# Side-chain requirements of a minibinder for a FinO-like protein

The target is a fertility inhibition FinO-like protein from Cyanobacteriota.

Target sequence: MQAKSEITLKFSGELPTATPAANKKVEVSLTDQNGIVFTALINAKSWRKAETNTSEFGDWAGAISGKLGQRTDNGFEVVDAGIQIFQKKAKESKPEEGTAVAEAGAAS

Starting binder sequence: SDEDEAEVDIIILIIVIEYIIRALKRRDGKAVEALARAFNKLMKRMKSNMTVTLTNLTPEQYEINIDFFEYLLEKLKQ

All structures and binding outcomes here are computed predictions, with no measurements behind them.

## Helix 3 and the far end of strand 1

The starting binder serves as the template for two helix 3 swaps, D67->I and L72->F. Binder D67 forms a salt bridge with target R71 and touches target F76, while L72 meets target N34 and I36. The predicted result is essentially unaffected binding, and the template stays. The salt bridge disappears but the other contacts persist, suggesting that it is dispensable or that the swaps offset each other.

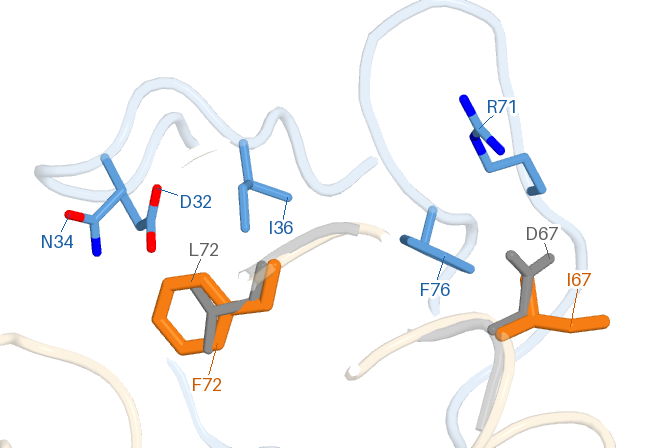
D67->I and L72->F near target N34, I36, R71 and F76, with old side chains gray, new ones orange and target residues blue. Each close-up shows one of several predicted models, with close polar atoms joined by dashes; the text goes by what most predictions agree on, which may be fewer bonds.

The next design pairs L57->V, in a loop touching target S5, with F68->L, where a helix 3 ring rests against target F38, L68 and F76. The pair is predicted to weaken binding. Valine loses steady contact with the target, leucine keeps the ring's partners, and the binder's D67 salt bridge is lost. Either smaller side chain could loosen the fit.

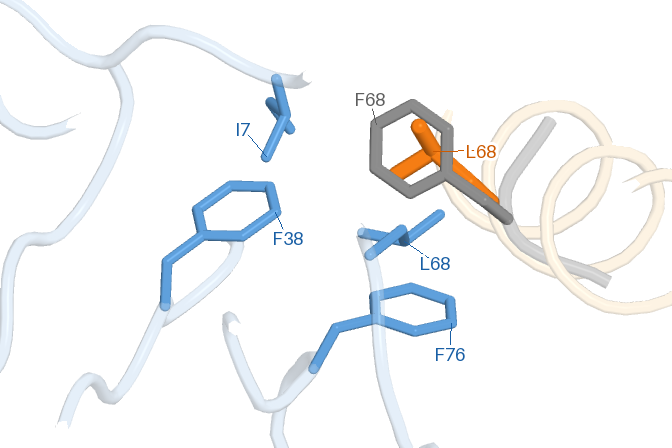
F68->L beside target I7, F38, L68 and F76.

In strand 1, L54->R replaces a leucine that only grazes target K4 and S5. Introducing it is expected to lower binding sharply. Arginine gains contact with target S5 and a hydrogen bond to the target E6 backbone, so the contacts do not explain the loss.

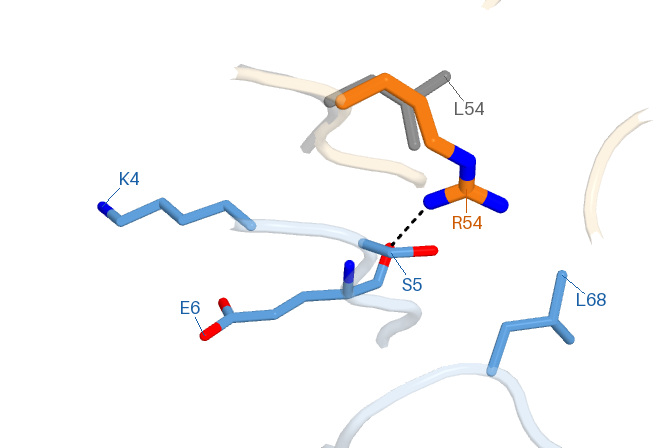
L54->R with target K4, S5, E6 and L68.

L54->Y changes the same leucine, alongside K75->S in helix 3, where lysine lightly brushes target N34 and I36. The computed verdict is poorer binding. Tyrosine lies against target S5, and serine retains only a faint contact with target N34. Leucine may help support the binder's own fold, though this design cannot separate the swaps.

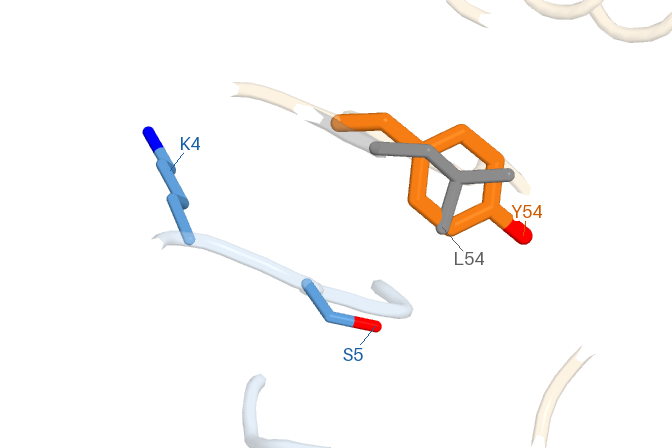
L54->Y next to target K4 and S5.

F68->L now appears alone, again removing the ring that meets target F38, L68 and F76. It greatly weakens predicted binding, a larger loss than when paired with L57->V. Leucine reaches the same partners and binder Y71 gains target N74, but the D67 salt bridge again breaks. A broad aromatic ring probably fills this hydrophobic patch better than leucine can.

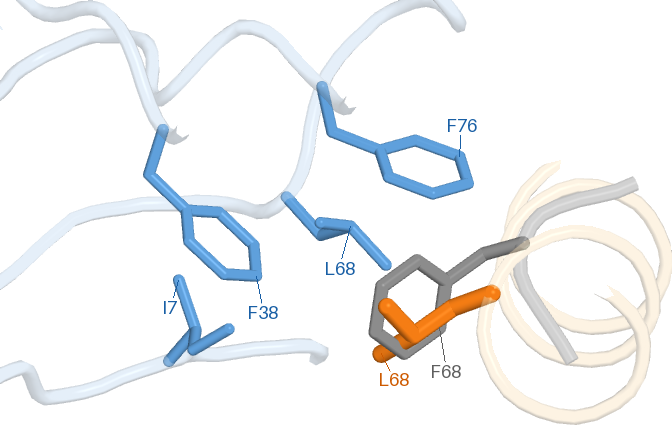
F68->L amid target I7, F38, L68 and F76.

## Strand 1, its flanking loops and the adjoining helix

N49->Y alters the loop before strand 1, where asparagine touches target K10 and hydrogen-bonds to its backbone through both main chain and side chain. Introducing tyrosine is predicted to raise binding greatly, and this design becomes the template. Tyrosine keeps the main-chain bond, contacts target L9 and D32, and hydrogen-bonds to the latter. This wider coverage plausibly outweighs binder L72 losing its contacts with target N34 and I36.

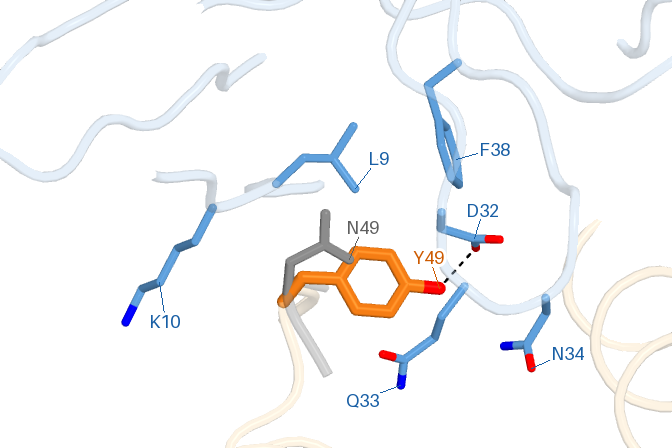
N49->Y with target L9, K10, D32 and Q33.

T53->K replaces a strand threonine that touches target K4 and pairs with the backbone of target E6. The net prediction is poorer binding. Both contacts survive, leaving the cause unclear; lysine may be repelled by target K4, or may favor a strand less than beta-branched threonine does.

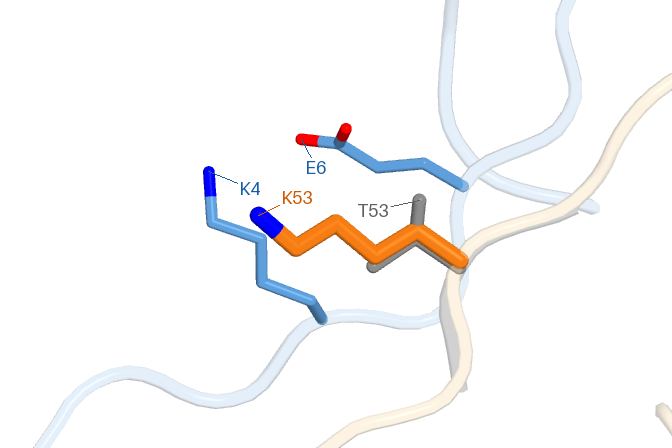
T53->K alongside target K4 and E6.

On helix 3, Y71->T removes a ring that contacts target I36, R71, G75 and F76 and hydrogen-bonds to the target N74 backbone. The swap leaves modelled binding about unchanged and is not retained. Threonine still reaches target I36 and F76, and its new hydrogen bond to target R71 may compensate for the missing ring.

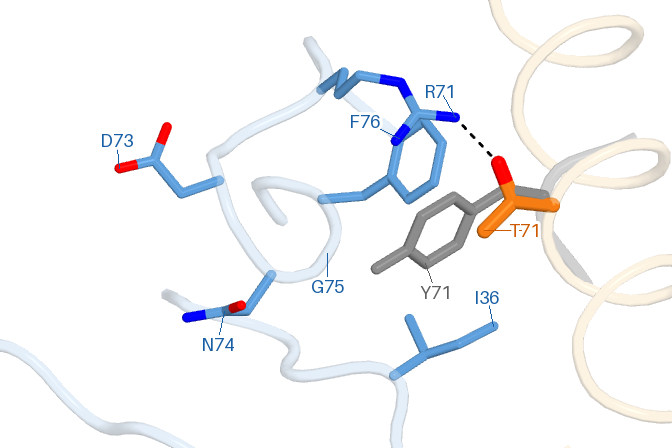
Y71->T facing target I36, R71, N74, G75 and F76.

Another design combines N56->S and I64->V. Binder loop residue N56 touches target M1 and bonds to the target Q2 backbone, while I64 in helix 3 meets target L68 and G69. Introducing both is expected to lower binding substantially. Serine only skims the target's N-terminus, and valine no longer reaches target G69. Shortened reach at either position could account for the loss.

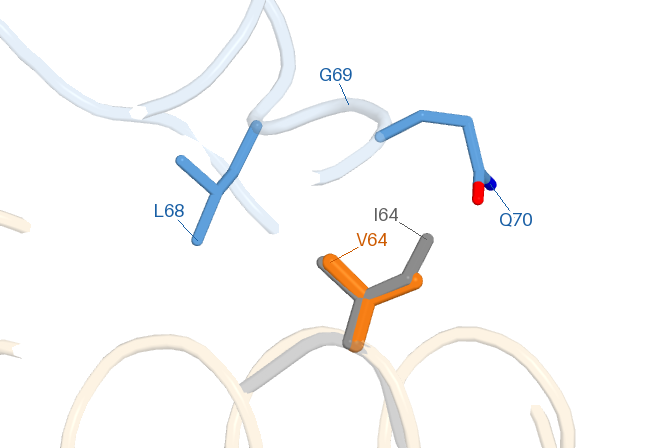
I64->V near target L68, G69 and Q70.

M50->L and T55->W both fall in strand 1. Binder M50 nestles against target I7, L9 and F38, and T55 pairs with the target K4 backbone. The predicted outcome is much poorer binding. Those contacts remain, and tryptophan also leans on target K4, but binder Y49 loses its hold on target L9 and D32. Either swap may have displaced that loop.

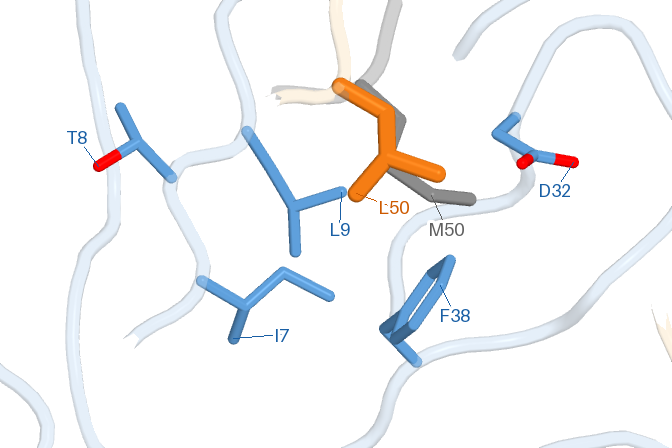
M50->L among target I7, T8, L9, D32 and F38.

Y49->Q replaces the tyrosine engaging target L9, K10 and D32, while T55->S trims the threonine paired with target K4. Together they strengthen predicted binding and enter the template. Both main-chain pairings persist; glutamine also contacts target K10 and Q33 and hydrogen-bonds to their backbones. Binder S48 gains a bond to target Q33, and L72 regains target I36. The richer polar network is a plausible cause, although serine may contribute.

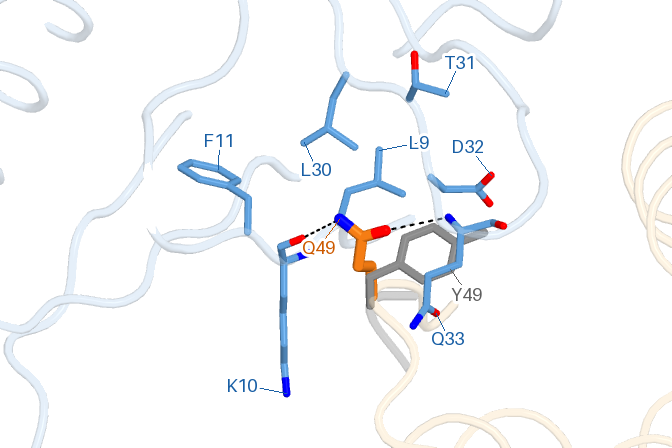
Y49->Q beside target L9, K10, D32 and Q33.

## The target-facing side of helix 3

In this template, binder D67 touches target F76 and binder L72 touches target I36. Introducing D67->N with L72->I is predicted to lower binding. Isoleucine keeps its partner, but asparagine scarcely reaches target F76, and binder S48 and Q49 each lose a hydrogen bond to target Q33. A shift in how the helix sits may be transmitted to the loop.

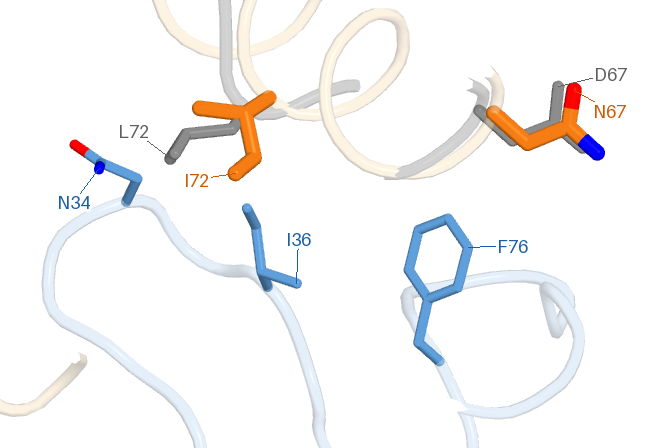
D67->N and L72->I with target N34, I36 and F76.

F68->Y adds a hydroxyl to the binder ring surrounded by target I7, F38, L68 and F76. The computed result is far poorer binding. Tyrosine loses target I7, binder M50 loses target F38, and the same loop bonds to target Q33 disappear. The patch probably cannot accommodate a polar tip that has no hydrogen-bond partner.

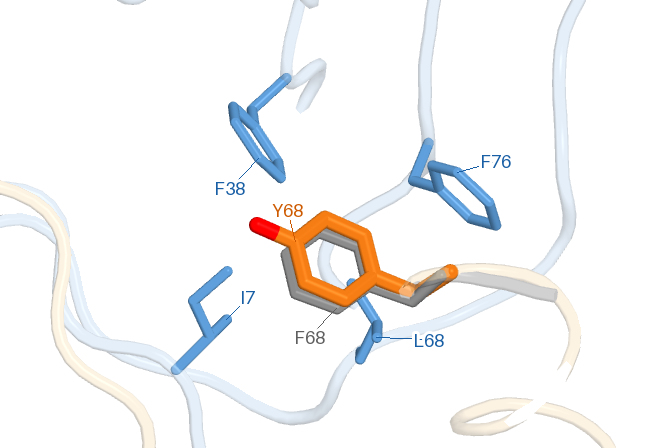
F68->Y among target I7, F38, L68 and F76.

E5->R changes a helix 1 residue without lasting target contact, and Y71->F removes the hydroxyl bonded to the target N74 backbone. The pair leaves predicted binding about the same, so the template stands. Arginine makes no lasting contact either, while phenylalanine lies against target I36, R71, N74 and F76. As with threonine at this position, the lost hydrogen bond appears dispensable.

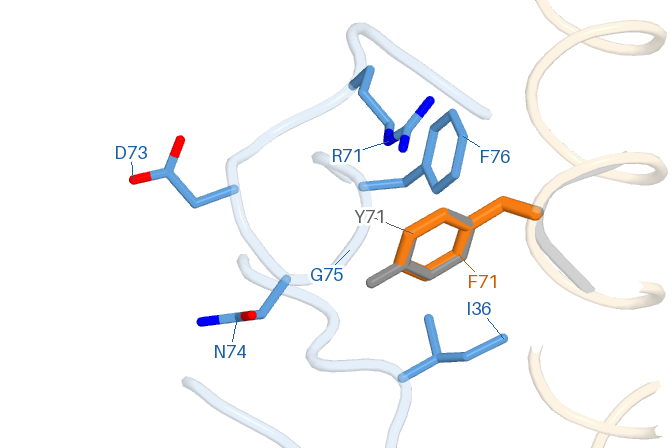
Y71->F near target I36, R71, N74 and F76.

F68->Y returns to the hydrophobic patch, now with S55->N at the strand position paired with target K4. Introducing them is expected to lower binding markedly. Asparagine preserves the pairing, but tyrosine again misses target I7, and binder Q49 loses its side-chain bonds to target K10 and Q33. Given its effect alone, tyrosine is the likelier cause.

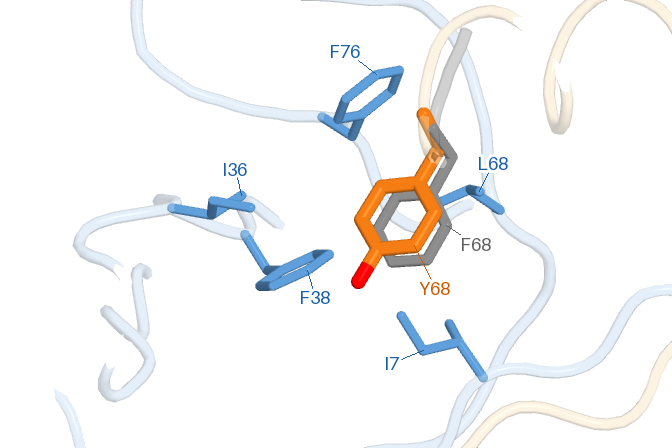
F68->Y with target I7, I36, F38, L68 and F76.

## The two ends of strand 1

S48->G removes a loop side chain bonded to target Q33, and M50->I replaces the methionine lying against target I7, L9 and F38. On balance the prediction is improved binding, and both swaps join the template. Glycine only brushes target K10 and Q33, isoleucine keeps target I7 and F38, and binder Q49 shifts its packing from target K10 to D32. The contacts offer no clear explanation; glycine may relax the loop, or beta-branched isoleucine may steady the strand.

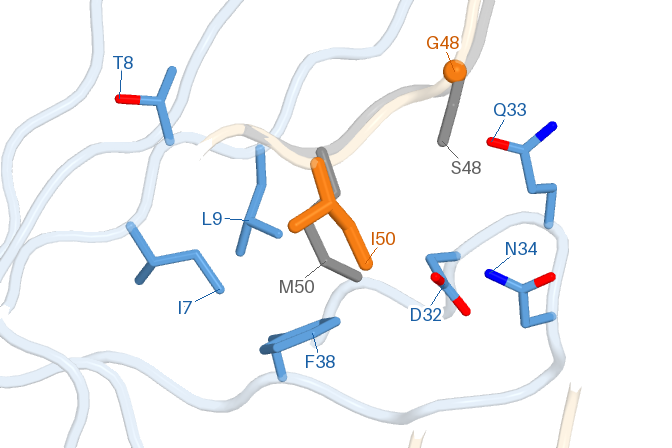
S48->G and M50->I near target I7, L9, D32, Q33 and F38.

L54->P replaces the strand leucine in glancing contact with target K4, S5 and E6. The swap weakens modelled binding and is not kept. Proline grazes only target K4, against which binder T53 no longer rests. With its constrained backbone and missing amide hydrogen, proline probably distorts the strand, consistent with a structural role for leucine.

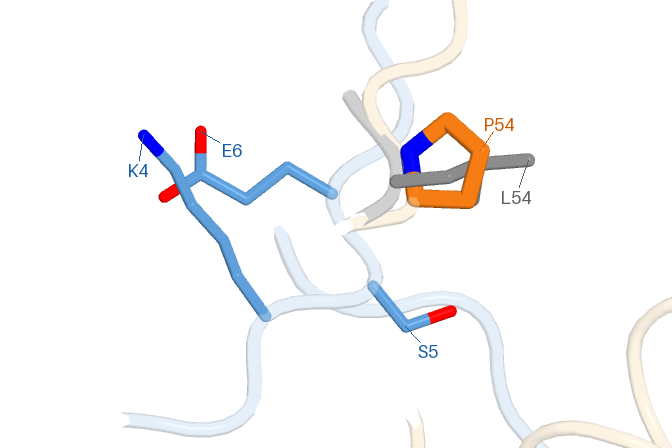
L54->P beside target K4, S5 and E6.

## The assembled interface

The best design carries S48->G, N49->Q, M50->I and T55->S. It is predicted to bind far better than the starting binder, and its interface is modelled with confidence.

Final binder sequence: SDEDEAEVDIIILIIVIEYIIRALKRRDGKAVEALARAFNKLMKRMKGQITVTLSNLTPEQYEINIDFFEYLLEKLKQ

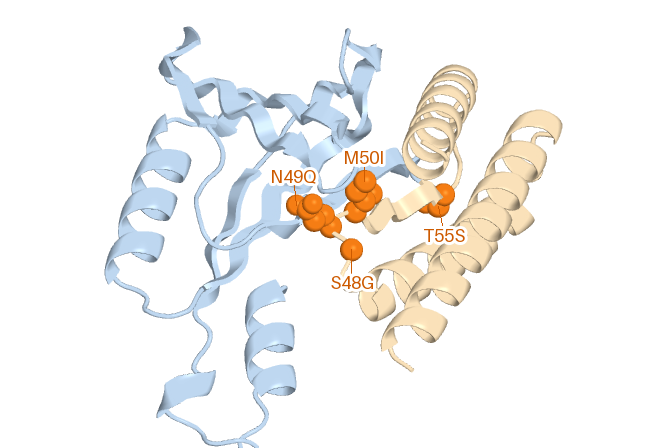
The final complex, with the target pale blue, the binder pale orange and side chains that differ from the start as orange spheres.

The predictions favor a binder whose positions 49, 51, 53 and 55 pair with the backbone of target K10, T8, E6 and K4, beside a helix that sets F68 against target I7, F38, L68 and F76. Tyrosine at binder position 49 improves on asparagine, and glutamine there does better still in company with S55. Flexible G48 and hydrophobic I50 are likewise favored as a pair. Binder T53 and L54 are best retained, as are N56 and I64, which are tested only together. Binder position 71 is more tolerant, accepting threonine or phenylalanine.

The models disfavor leucine or tyrosine at binder position 68, lysine at 53, and arginine or proline at 54. They also caution against combinations that loosen the hold of position 49 on the target.